# Minibinder against a flavin reductase-like domain protein

The target is a flavin reductase-like domain protein from Hyphomicrobiales; the sequence shown may be one domain of it.

Target sequence: MSVVEGEASVPTSADELKRAFRDVFSQLASGVSVVTFWRGGNLHGFTATSVTSVSLVPPRVLFCVAQSSRSYASLSTGMSVGISILTSGQRELSDRFASKLAPGSYDDVELIGGTHRAPLIAGALGHLSADIVDLIPSGDHAIVLCDIHSAQAAGGGTPLLYHARNYHTIHQSS

Starting design, a 79-residue minibinder: MIFRLDKEEYKEKLKELDEEGYSHITGIYDADSDSYFLFPSNIGNLSEEEIAEKIADELGLDYDDVLELVEDKFENLEF

The two are predicted to dock like this:
Amino acid sequence: MSVVEGEASVPTSADELKRAFRDVFSQLASGVSVVTFWRGGNLHGFTATSVTSVSLVPPRVLFCVAQSSRSYASLSTGMSVGISILTSGQRELSDRFASKLAPGSYDDVELIGGTHRAPLIAGALGHLSADIVDLIPSGDHAIVLCDIHSAQAAGGGTPLLYHARNYHTIHQSS
Amino acid sequence: MIFRLDKEEYKEKLKELDEEGYSHITGIYDADSDSYFLFPSNIGNLSEEEIAEKIADELGLDYDDVLELVEDKFENLEF
Repeated sequence: MSVVEGEASVPTSADELKRAFRDVFSQLASGVSVVTFWRGGNLHGFTATSVTSVSLVPPRVLFCVAQSSRSYASLSTGMSVGISILTSGQRELSDRFASKLAPGSYDDVELIGGTHRAPLIAGALGHLSADIVDLIPSGDHAIVLCDIHSAQAAGGGTPLLYHARNYHTIHQSS
Repeated sequence: MIFRLDKEEYKEKLKELDEEGYSHITGIYDADSDSYFLFPSNIGNLSEEEIAEKIADELGLDYDDVLELVEDKFENLEF
């Protein structure tokens, strides 16, 4: 037997483990959100599937951001961010905000009007206004812990979901 | 077949493909040109490198530039 089963069948390299981890995690269906903030008077943001509730009292969420991203370099404790939970009709926005390179501008992105401290994307399924209370480096990402000071759910729509590298939504059973 | 579309063309093409019953549709945004690559084919078994090669070859683009865009998307949507 010239094939060593342990060598061929055991993915022990760091690269093999990363691939297997990503394959497993791609099976965890997630809602899709966009995290937005102001920088120099301009809209910035990124797509996130890691938005997670942390606490009800006080209301807190977290999300993760790559430490290599321009968004991470722009985020600091005390900043305000908006979190917009996308509807199934907003996959173009999900794709657009999933780039580490910002376009020349996001001026064409429709935002909720008013005096919000951070931008919120119009037409989303729900909105959270948050203040960053901590950034916790963890491997190649950081956990961004936020206190919530405003929350609004929309009165309808279906969610944008991500599973197996594809976008989906929920179909209502009869 | 890979499309390169501006924002409005992309939104229209997505609706068209959905109505035609496509179940595997991938979009990758390119910030430098403010345009989208649209991949109406099953890419579930392709690596990021294979996806980037296919886009770069079909559209005559630099492989390393396309690979960065593909990697950016999947990092944002997986983590």

The starting design laid helix 1 along a target helix, where its K7, Y10, K11 and L14 met target R91, E92, D95 and, just beyond, D108. Strand residues Y29 and Y36 covered D95 and R96, and the loop residue A31 rested on L101 and P103. Helix 3 reached the target's strands, with L77 among V32, T47, Y162 and Y167. E48 on helix 2 paired with target R22.

Structures and binding effects alike are a prediction model's plausible estimates; nothing here was measured. Each step below changed the incumbent, the best design so far.

## Step 1: F74L and L77N

Introducing F74L and L77N into the binder was predicted to decrease its affinity for the target, so the incumbent stayed. Both sites are on helix 3. L74 still packed on target R165, but N77 kept only Y162 of L77's packing partners, adding a hydrogen bond to Y167. A polar side chain probably suited this largely nonpolar pocket poorly, though the two replacements were not separated.

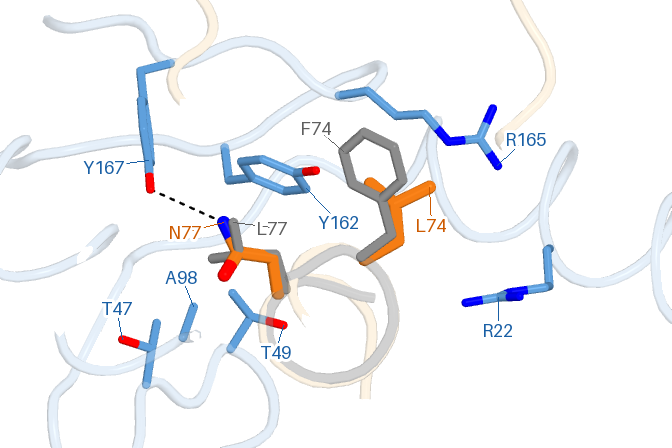
Close-up of F74L and L77N, old side chains gray, new ones orange and target residues blue, with R22, T47, T49, A98, Y162, R165 and Y167 drawn. These views use one predicted model apiece and draw its polar contacts as dashes; some don't hold up in repeat predictions, and the text doesn't count them.

## Step 2: Y36A

Annotation for the binder: Y36A was predicted to make it bind the target far worse, and it was dropped. On strand 3, Y36 had packed on target E92, D95 and R96 and hydrogen-bonded to E92. The model could not place the variant reliably, so there were no new contacts to compare. Alanine is probably too small to fill the tyrosine's place.

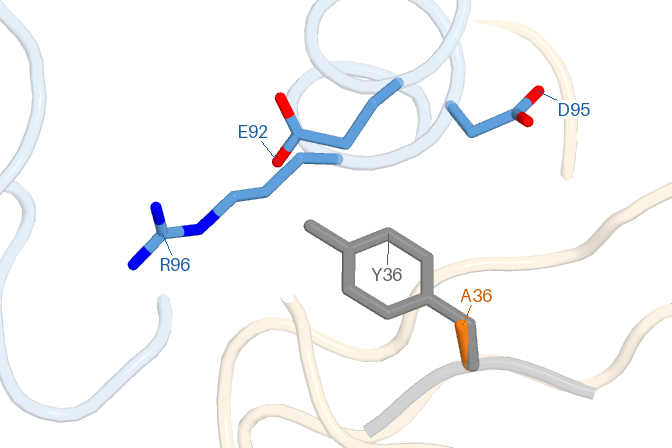
Close-up of Y36A laid onto the earlier design's pose, with target E92, D95 and R96 drawn.

## Step 3: I25V, D30N and I43D

My guess, from the prediction, is that I25V, D30N and I43D together weaken binding severely; none was kept. I25 on strand 2 had only grazed target R91 and N166, while D30 and the loop residue I43 had no lasting contact. The variant's pose was unreliable, and the earlier contacts do not explain so large a drop. I43D, which put a charge in place of a nonpolar side chain, was the most drastic change chemically, but nothing singles it out.

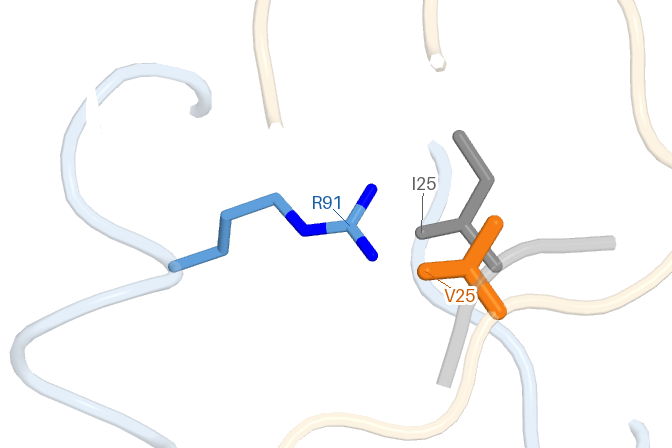
Close-up of I25V laid onto the earlier design's pose, with target R91 drawn.

## Step 4: Y29L and K73V

Variant Y29L with K73V, scored against the target: a predicted loss in affinity, and no change of incumbent. On strand 2, Y29 had packed on target D95, R96 and P103; L29 held none of them steadily. On helix 3, K73 gave up its salt bridge with D95, and V73 packed on A98 and S99 instead. The smaller, non-aromatic L29 may have cost contact, but the pair was tested only together.

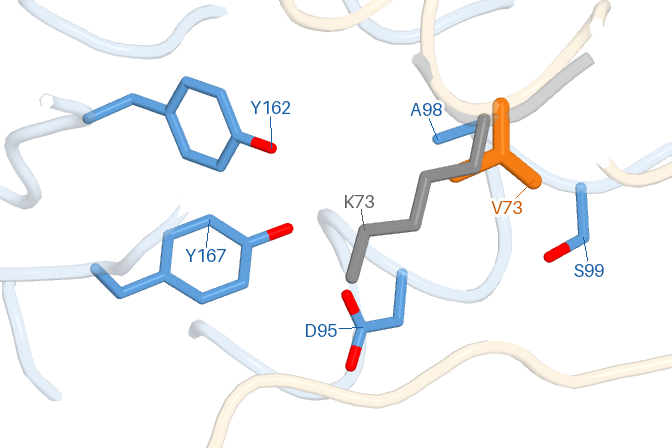
Close-up of K73V, with target D95, A98, S99, Y162 and Y167 drawn.

## Step 5: E48D and D72Y

Introducing E48D and D72Y into the binder was predicted to decrease its affinity for the target greatly, and both were discarded. E48 on helix 2 had formed a salt bridge with target R22, and D72 on helix 3 had packed on K100. No trustworthy pose came back. Aspartate keeps the charge but is shorter, so it may reach R22 less well; D72Y removed a negative charge beside a lysine. Their shares are unknown.

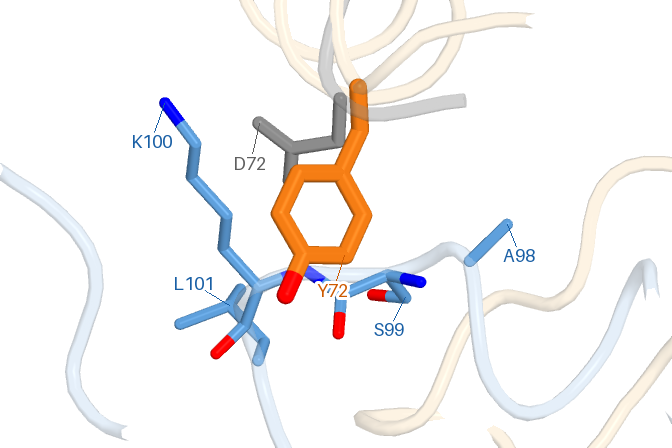
Close-up of D72Y laid onto the earlier design's pose, with target A98, S99, K100 and L101 drawn.

## Step 6: Y10R, Y29H and K73Q

Annotation for the binder: Y10R, Y29H and K73Q were predicted to make it bind the target worse, so the incumbent stood. R10 on helix 1 still packed on target E92 and gained a salt bridge with D95. H29 kept D95 and R96, exchanging P103 for S99, and Q73 replaced a salt bridge to D95 with a hydrogen bond. With so much contact preserved, the interface does not clearly explain the loss.

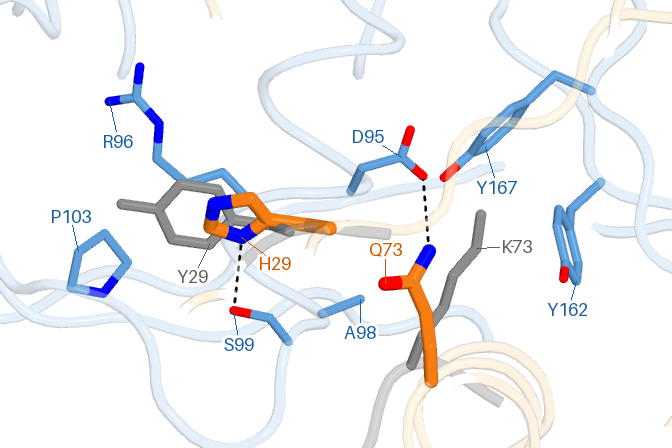
Close-up of Y29H and K73Q, with target D95, R96, A98, S99, P103, Y162 and Y167 drawn.

## Step 7: Y10N and G27H

My guess, again from the prediction, is that Y10N with G27H weakens binding; neither was carried forward. Y10 had packed on target E92 and hydrogen-bonded to D95, whereas N10 only brushed E92. On strand 2, H27 gained packing on R91, E92 and D95 and a hydrogen bond to D95. Those gains did not rescue the design, perhaps because the smaller N10 gave up too much surface.

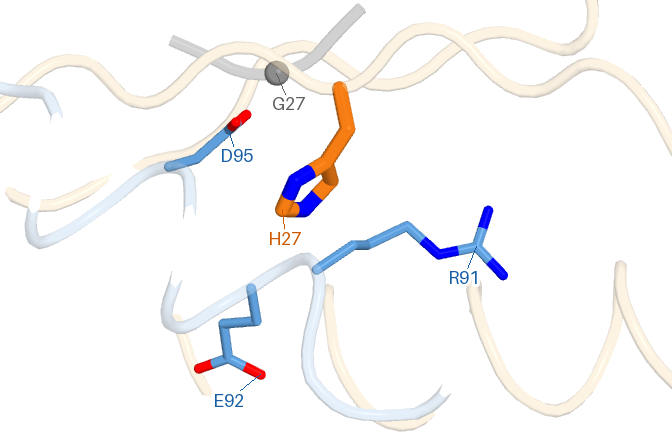
Close-up of G27H, with target R91, E92 and D95 drawn.

## Step 8: L77A

Variant L77A, scored against the target: a large predicted loss in affinity, leaving the incumbent in place. This single replacement tested the helix 3 leucine that packed on target V32, T47, Y162 and Y167. The variant's placement was too uncertain to read. Alanine is nonpolar too, so the likely problem is lost size.

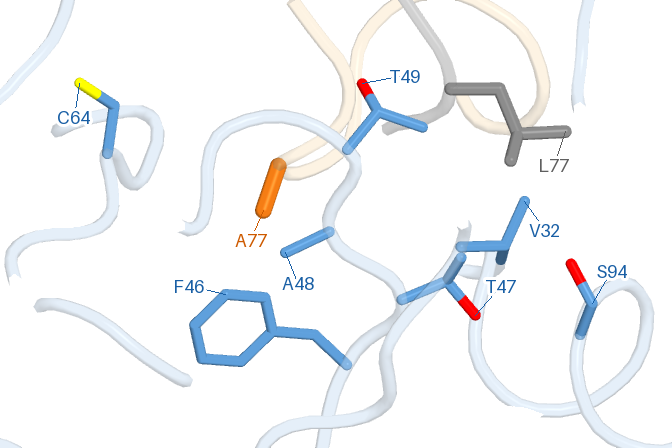
Close-up of L77A laid onto the earlier design's pose, with target V32, F46, T47, A48, T49, C64 and S94 drawn.

## Step 9: G27E

Introducing G27E into the binder was predicted to leave its affinity for the target about unchanged, and it was not adopted. E27 formed a salt bridge with target R91 and packed on D95 and Y167, but its negative charge also sat near that of D95. Y10 lost its hydrogen bond to D95, while K7 gained a salt bridge with E92. The favorable and unfavorable charge contacts may roughly have cancelled.

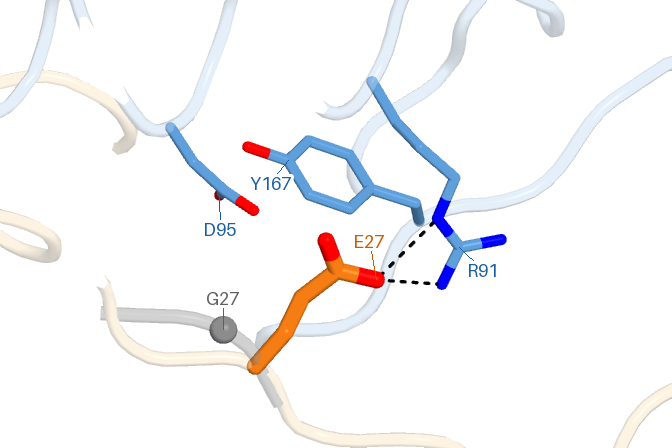
Close-up of G27E, with target R91, D95 and Y167 drawn.

## Step 10: Y29M, K73T and E75K

Annotation for the binder: Y29M, K73T and E75K were predicted to make it bind the target far worse, and all were dropped. Y29 had packed on target D95, R96 and P103, K73 had paired with D95, and E75 on helix 3 had paired with K100. The variant's pose could not be trusted. E75K would set like charges near each other at K100, one plausible cost among three untested separately.

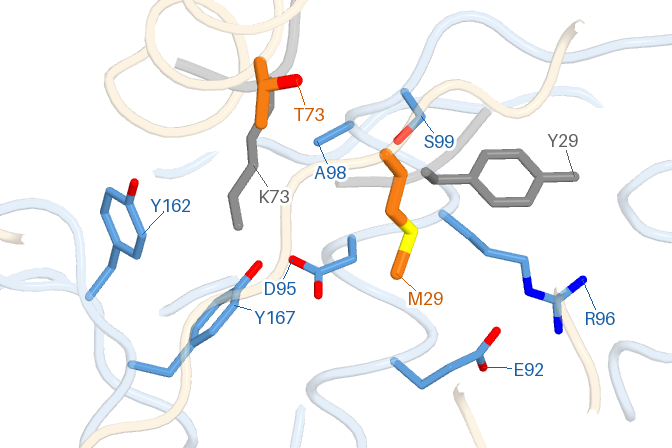
Close-up of Y29M and K73T, with target E92, D95, R96, A98, S99, Y162 and Y167 drawn.

## Step 11: L46F, E48D and F74T

My guess, following the model, is that L46F, E48D and F74T together weaken binding greatly; the incumbent was retained. Loop residue L46 had just touched target R165, F74 had packed on the same arginine, and E48 had paired with R22. No dependable pose emerged. Threonine is much smaller than phenylalanine and E48D shortened the acid, so either could have contributed.

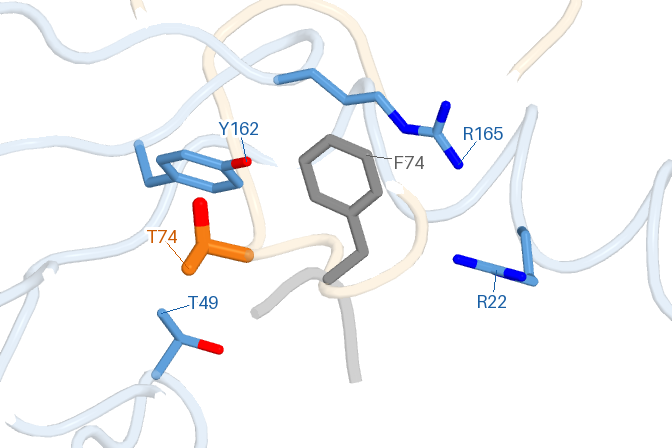
Close-up of F74T laid onto the earlier design's pose, with target R22, T49, Y162 and R165 drawn.

## Step 12: Y36L

Variant Y36L, scored against the target: almost no predicted change in affinity, so it was not carried forward. L36 kept packing on target R96 but lost E92, including the hydrogen bond, and D95. Binder K7 meanwhile shifted from E92 toward R96 and D108. Leucine's nonpolar bulk probably made up for much of the missing ring.

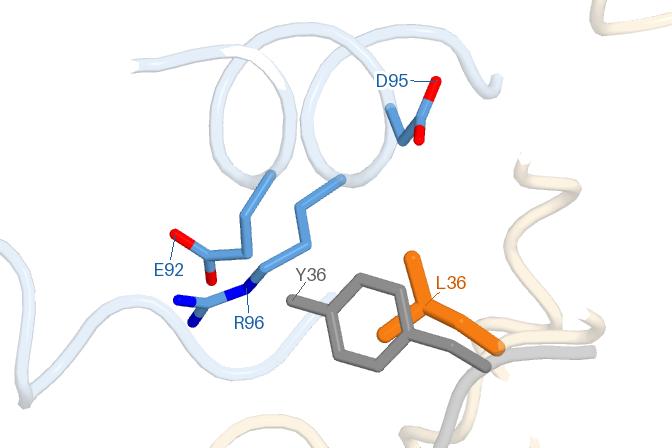
Close-up of Y36L, with target E92, D95 and R96 drawn.

## Step 13: A31D

Introducing A31D into the binder was predicted to decrease its affinity for the target, and it was rejected. D31 packed on the same target loop residues as A31, L101 and P103, so the contacts barely explain the result. A charged group beside those nonpolar side chains is a plausible cost.

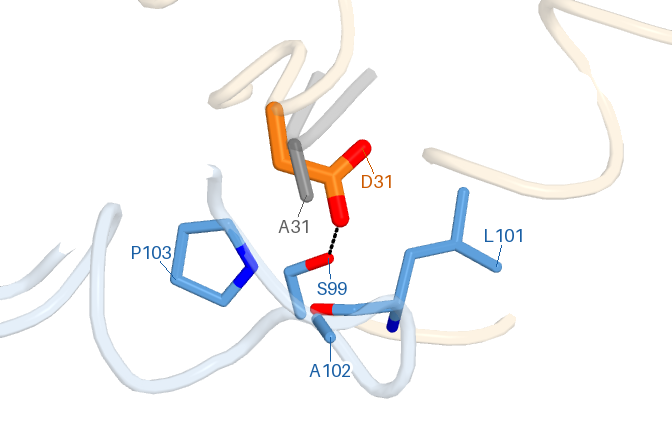
Close-up of A31D, with target S99, L101, A102 and P103 drawn.

## Step 14: D32Y and K73H

Annotation for the binder: D32Y and K73H were predicted to make it bind the target better, and both entered the incumbent. Loop residue D32 had hardly met target L101; Y32 packed on it. H73 gave up K73's salt bridge with D95 and only skimmed D95, A98 and Y167. An aromatic ring suits nonpolar L101 better than an acid does, but the pair was not split.

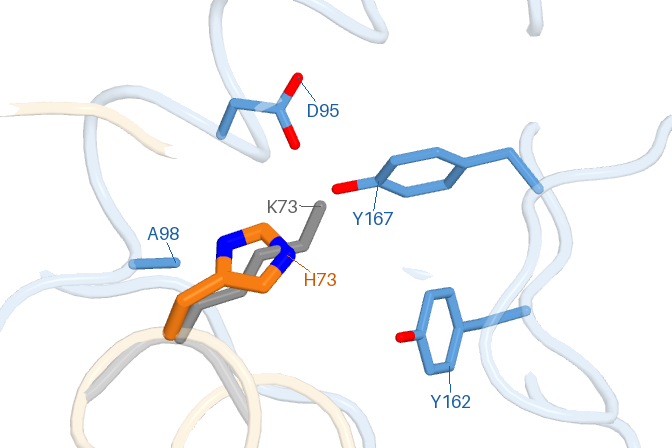
Close-up of K73H, with target D95, A98, Y162 and Y167 drawn.

## Step 15: Y10H and N76L

My guess, based on the prediction, is that Y10H and N76L together weaken binding badly; the incumbent kept Y10 and N76. Y10 had packed on target E92 and hydrogen-bonded to D95, and N76 on helix 3 had packed on A98. The new pose was unreliable. Leucine lacks asparagine's polar group, which may matter here, but Y10H could equally be responsible.

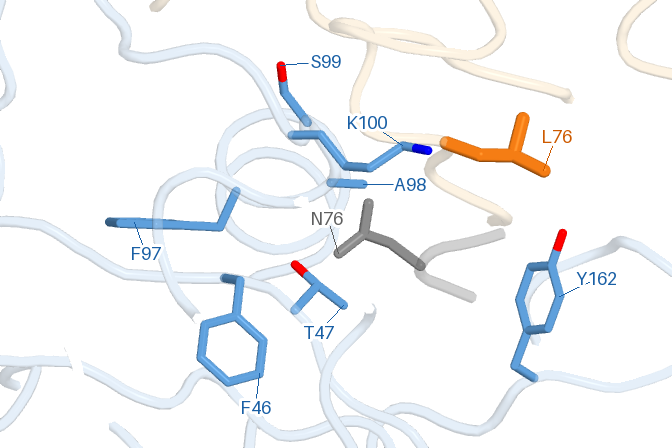
Close-up of N76L laid onto the earlier design's pose, with target F46, T47, F97, A98, S99, K100 and Y162 drawn.

## Step 16: K7R

Variant K7R, scored against the target: a predicted gain in affinity, and R7 joined the incumbent. On helix 1, K7 had paired with target D108 and packed on E92; R7 formed a salt bridge with E92 and packed on R96, despite their like charges. Arginine keeps the positive charge on a larger group, which probably suits this acidic patch.

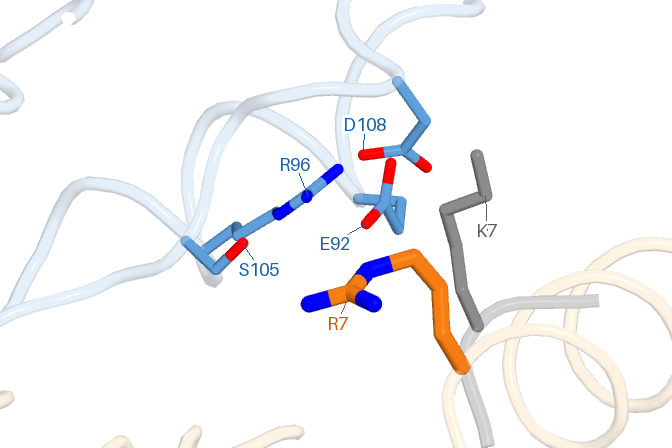
Close-up of K7R, with target E92, R96, S105 and D108 drawn.

## Step 17: D18E, L77M and E78Q

Introducing D18E, L77M and E78Q into the binder was predicted to increase its affinity for the target, and all three were kept. M77 packed on target T47, A98, Y162 and Y167. Q78 on helix 3 exchanged a salt bridge with R22 for a hydrogen bond and packing, while E18 on helix 1 only grazed R91. Methionine keeps nonpolar bulk in the pocket, a likely help, though the gain belongs to the set.

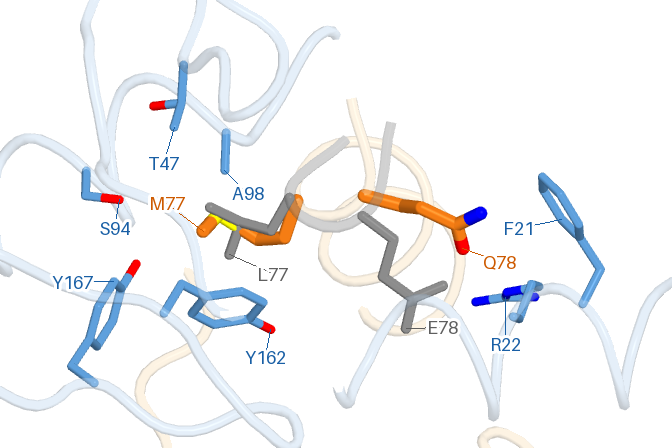
Close-up of L77M and E78Q, with target F21, R22, T47, S94, A98, Y162 and Y167 drawn.

## Step 18: I28Y

Annotation for the binder: I28Y was predicted to make it bind the target far worse, so the incumbent was unchanged. On strand 2, Y28 touched target D95 as lightly as I28 had. Elsewhere, the backbone hydrogen bonds from S23 and I25 to N166 disappeared. The bulkier side chain may have disturbed its surroundings, but the contacts do not settle why the drop was so large.

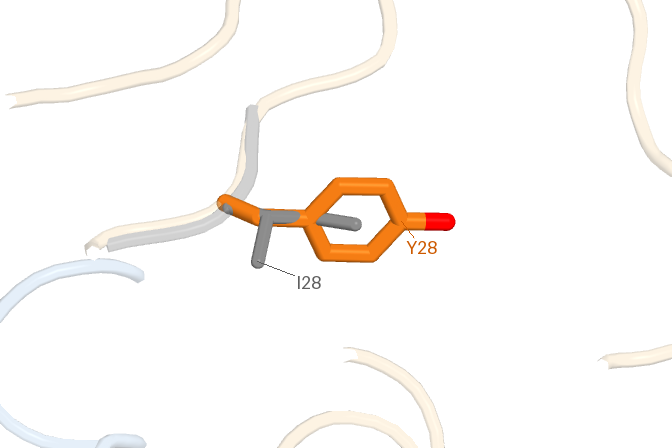
Close-up of I28Y, with no target residue close enough to be drawn.

## The final design

The best design was the incumbent from step 17, carrying K7R, D18E, D32Y, K73H, L77M and E78Q. It was predicted to bind far better than the start.

Final sequence: MIFRLDREEYKEKLKELEEEGYSHITGIYDAYSDSYFLFPSNIGNLSEEEIAEKIADELGLDYDDVLELVEDHFENMQF

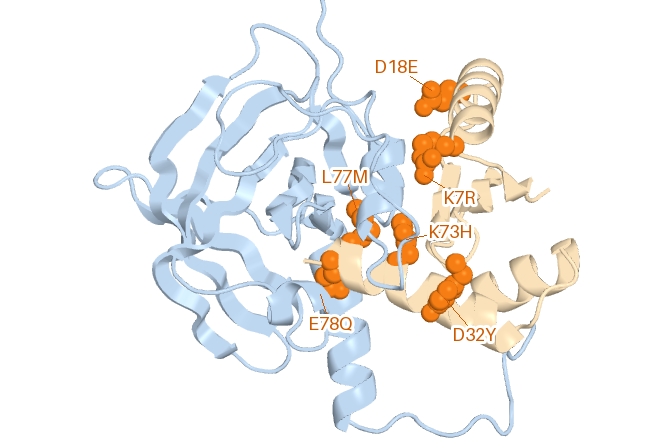
The whole final complex, target pale blue and binder pale orange, with side chains that differ from the start shown as orange spheres.

## What this target wants from a binder

The predictions favor a large nonpolar side chain at position 77, facing T47, Y162 and Y167: leucine served, methionine came in with a gain, and alanine alone was very costly. Position 36 also needs bulk, since leucine matched tyrosine but alanine did not. Arginine is favored at 7, near the acids E92 and D108.

Other preferences are less certain because edits came together. Every design that replaced Y10, Y29 or F74 was predicted to be worse, so keeping these aromatics is the safer choice. E48, opposite R22, looks worth keeping, as both sets containing aspartate there fell sharply. Tyrosine at 32, near L101, arrived with a gain. Position 73 remains unresolved: histidine came with a gain, while valine, glutamine and threonine came with losses.

The predictions advise against an acid at 31, beside L101 and P103, and against tyrosine at 28. Glutamate at 27 made little difference.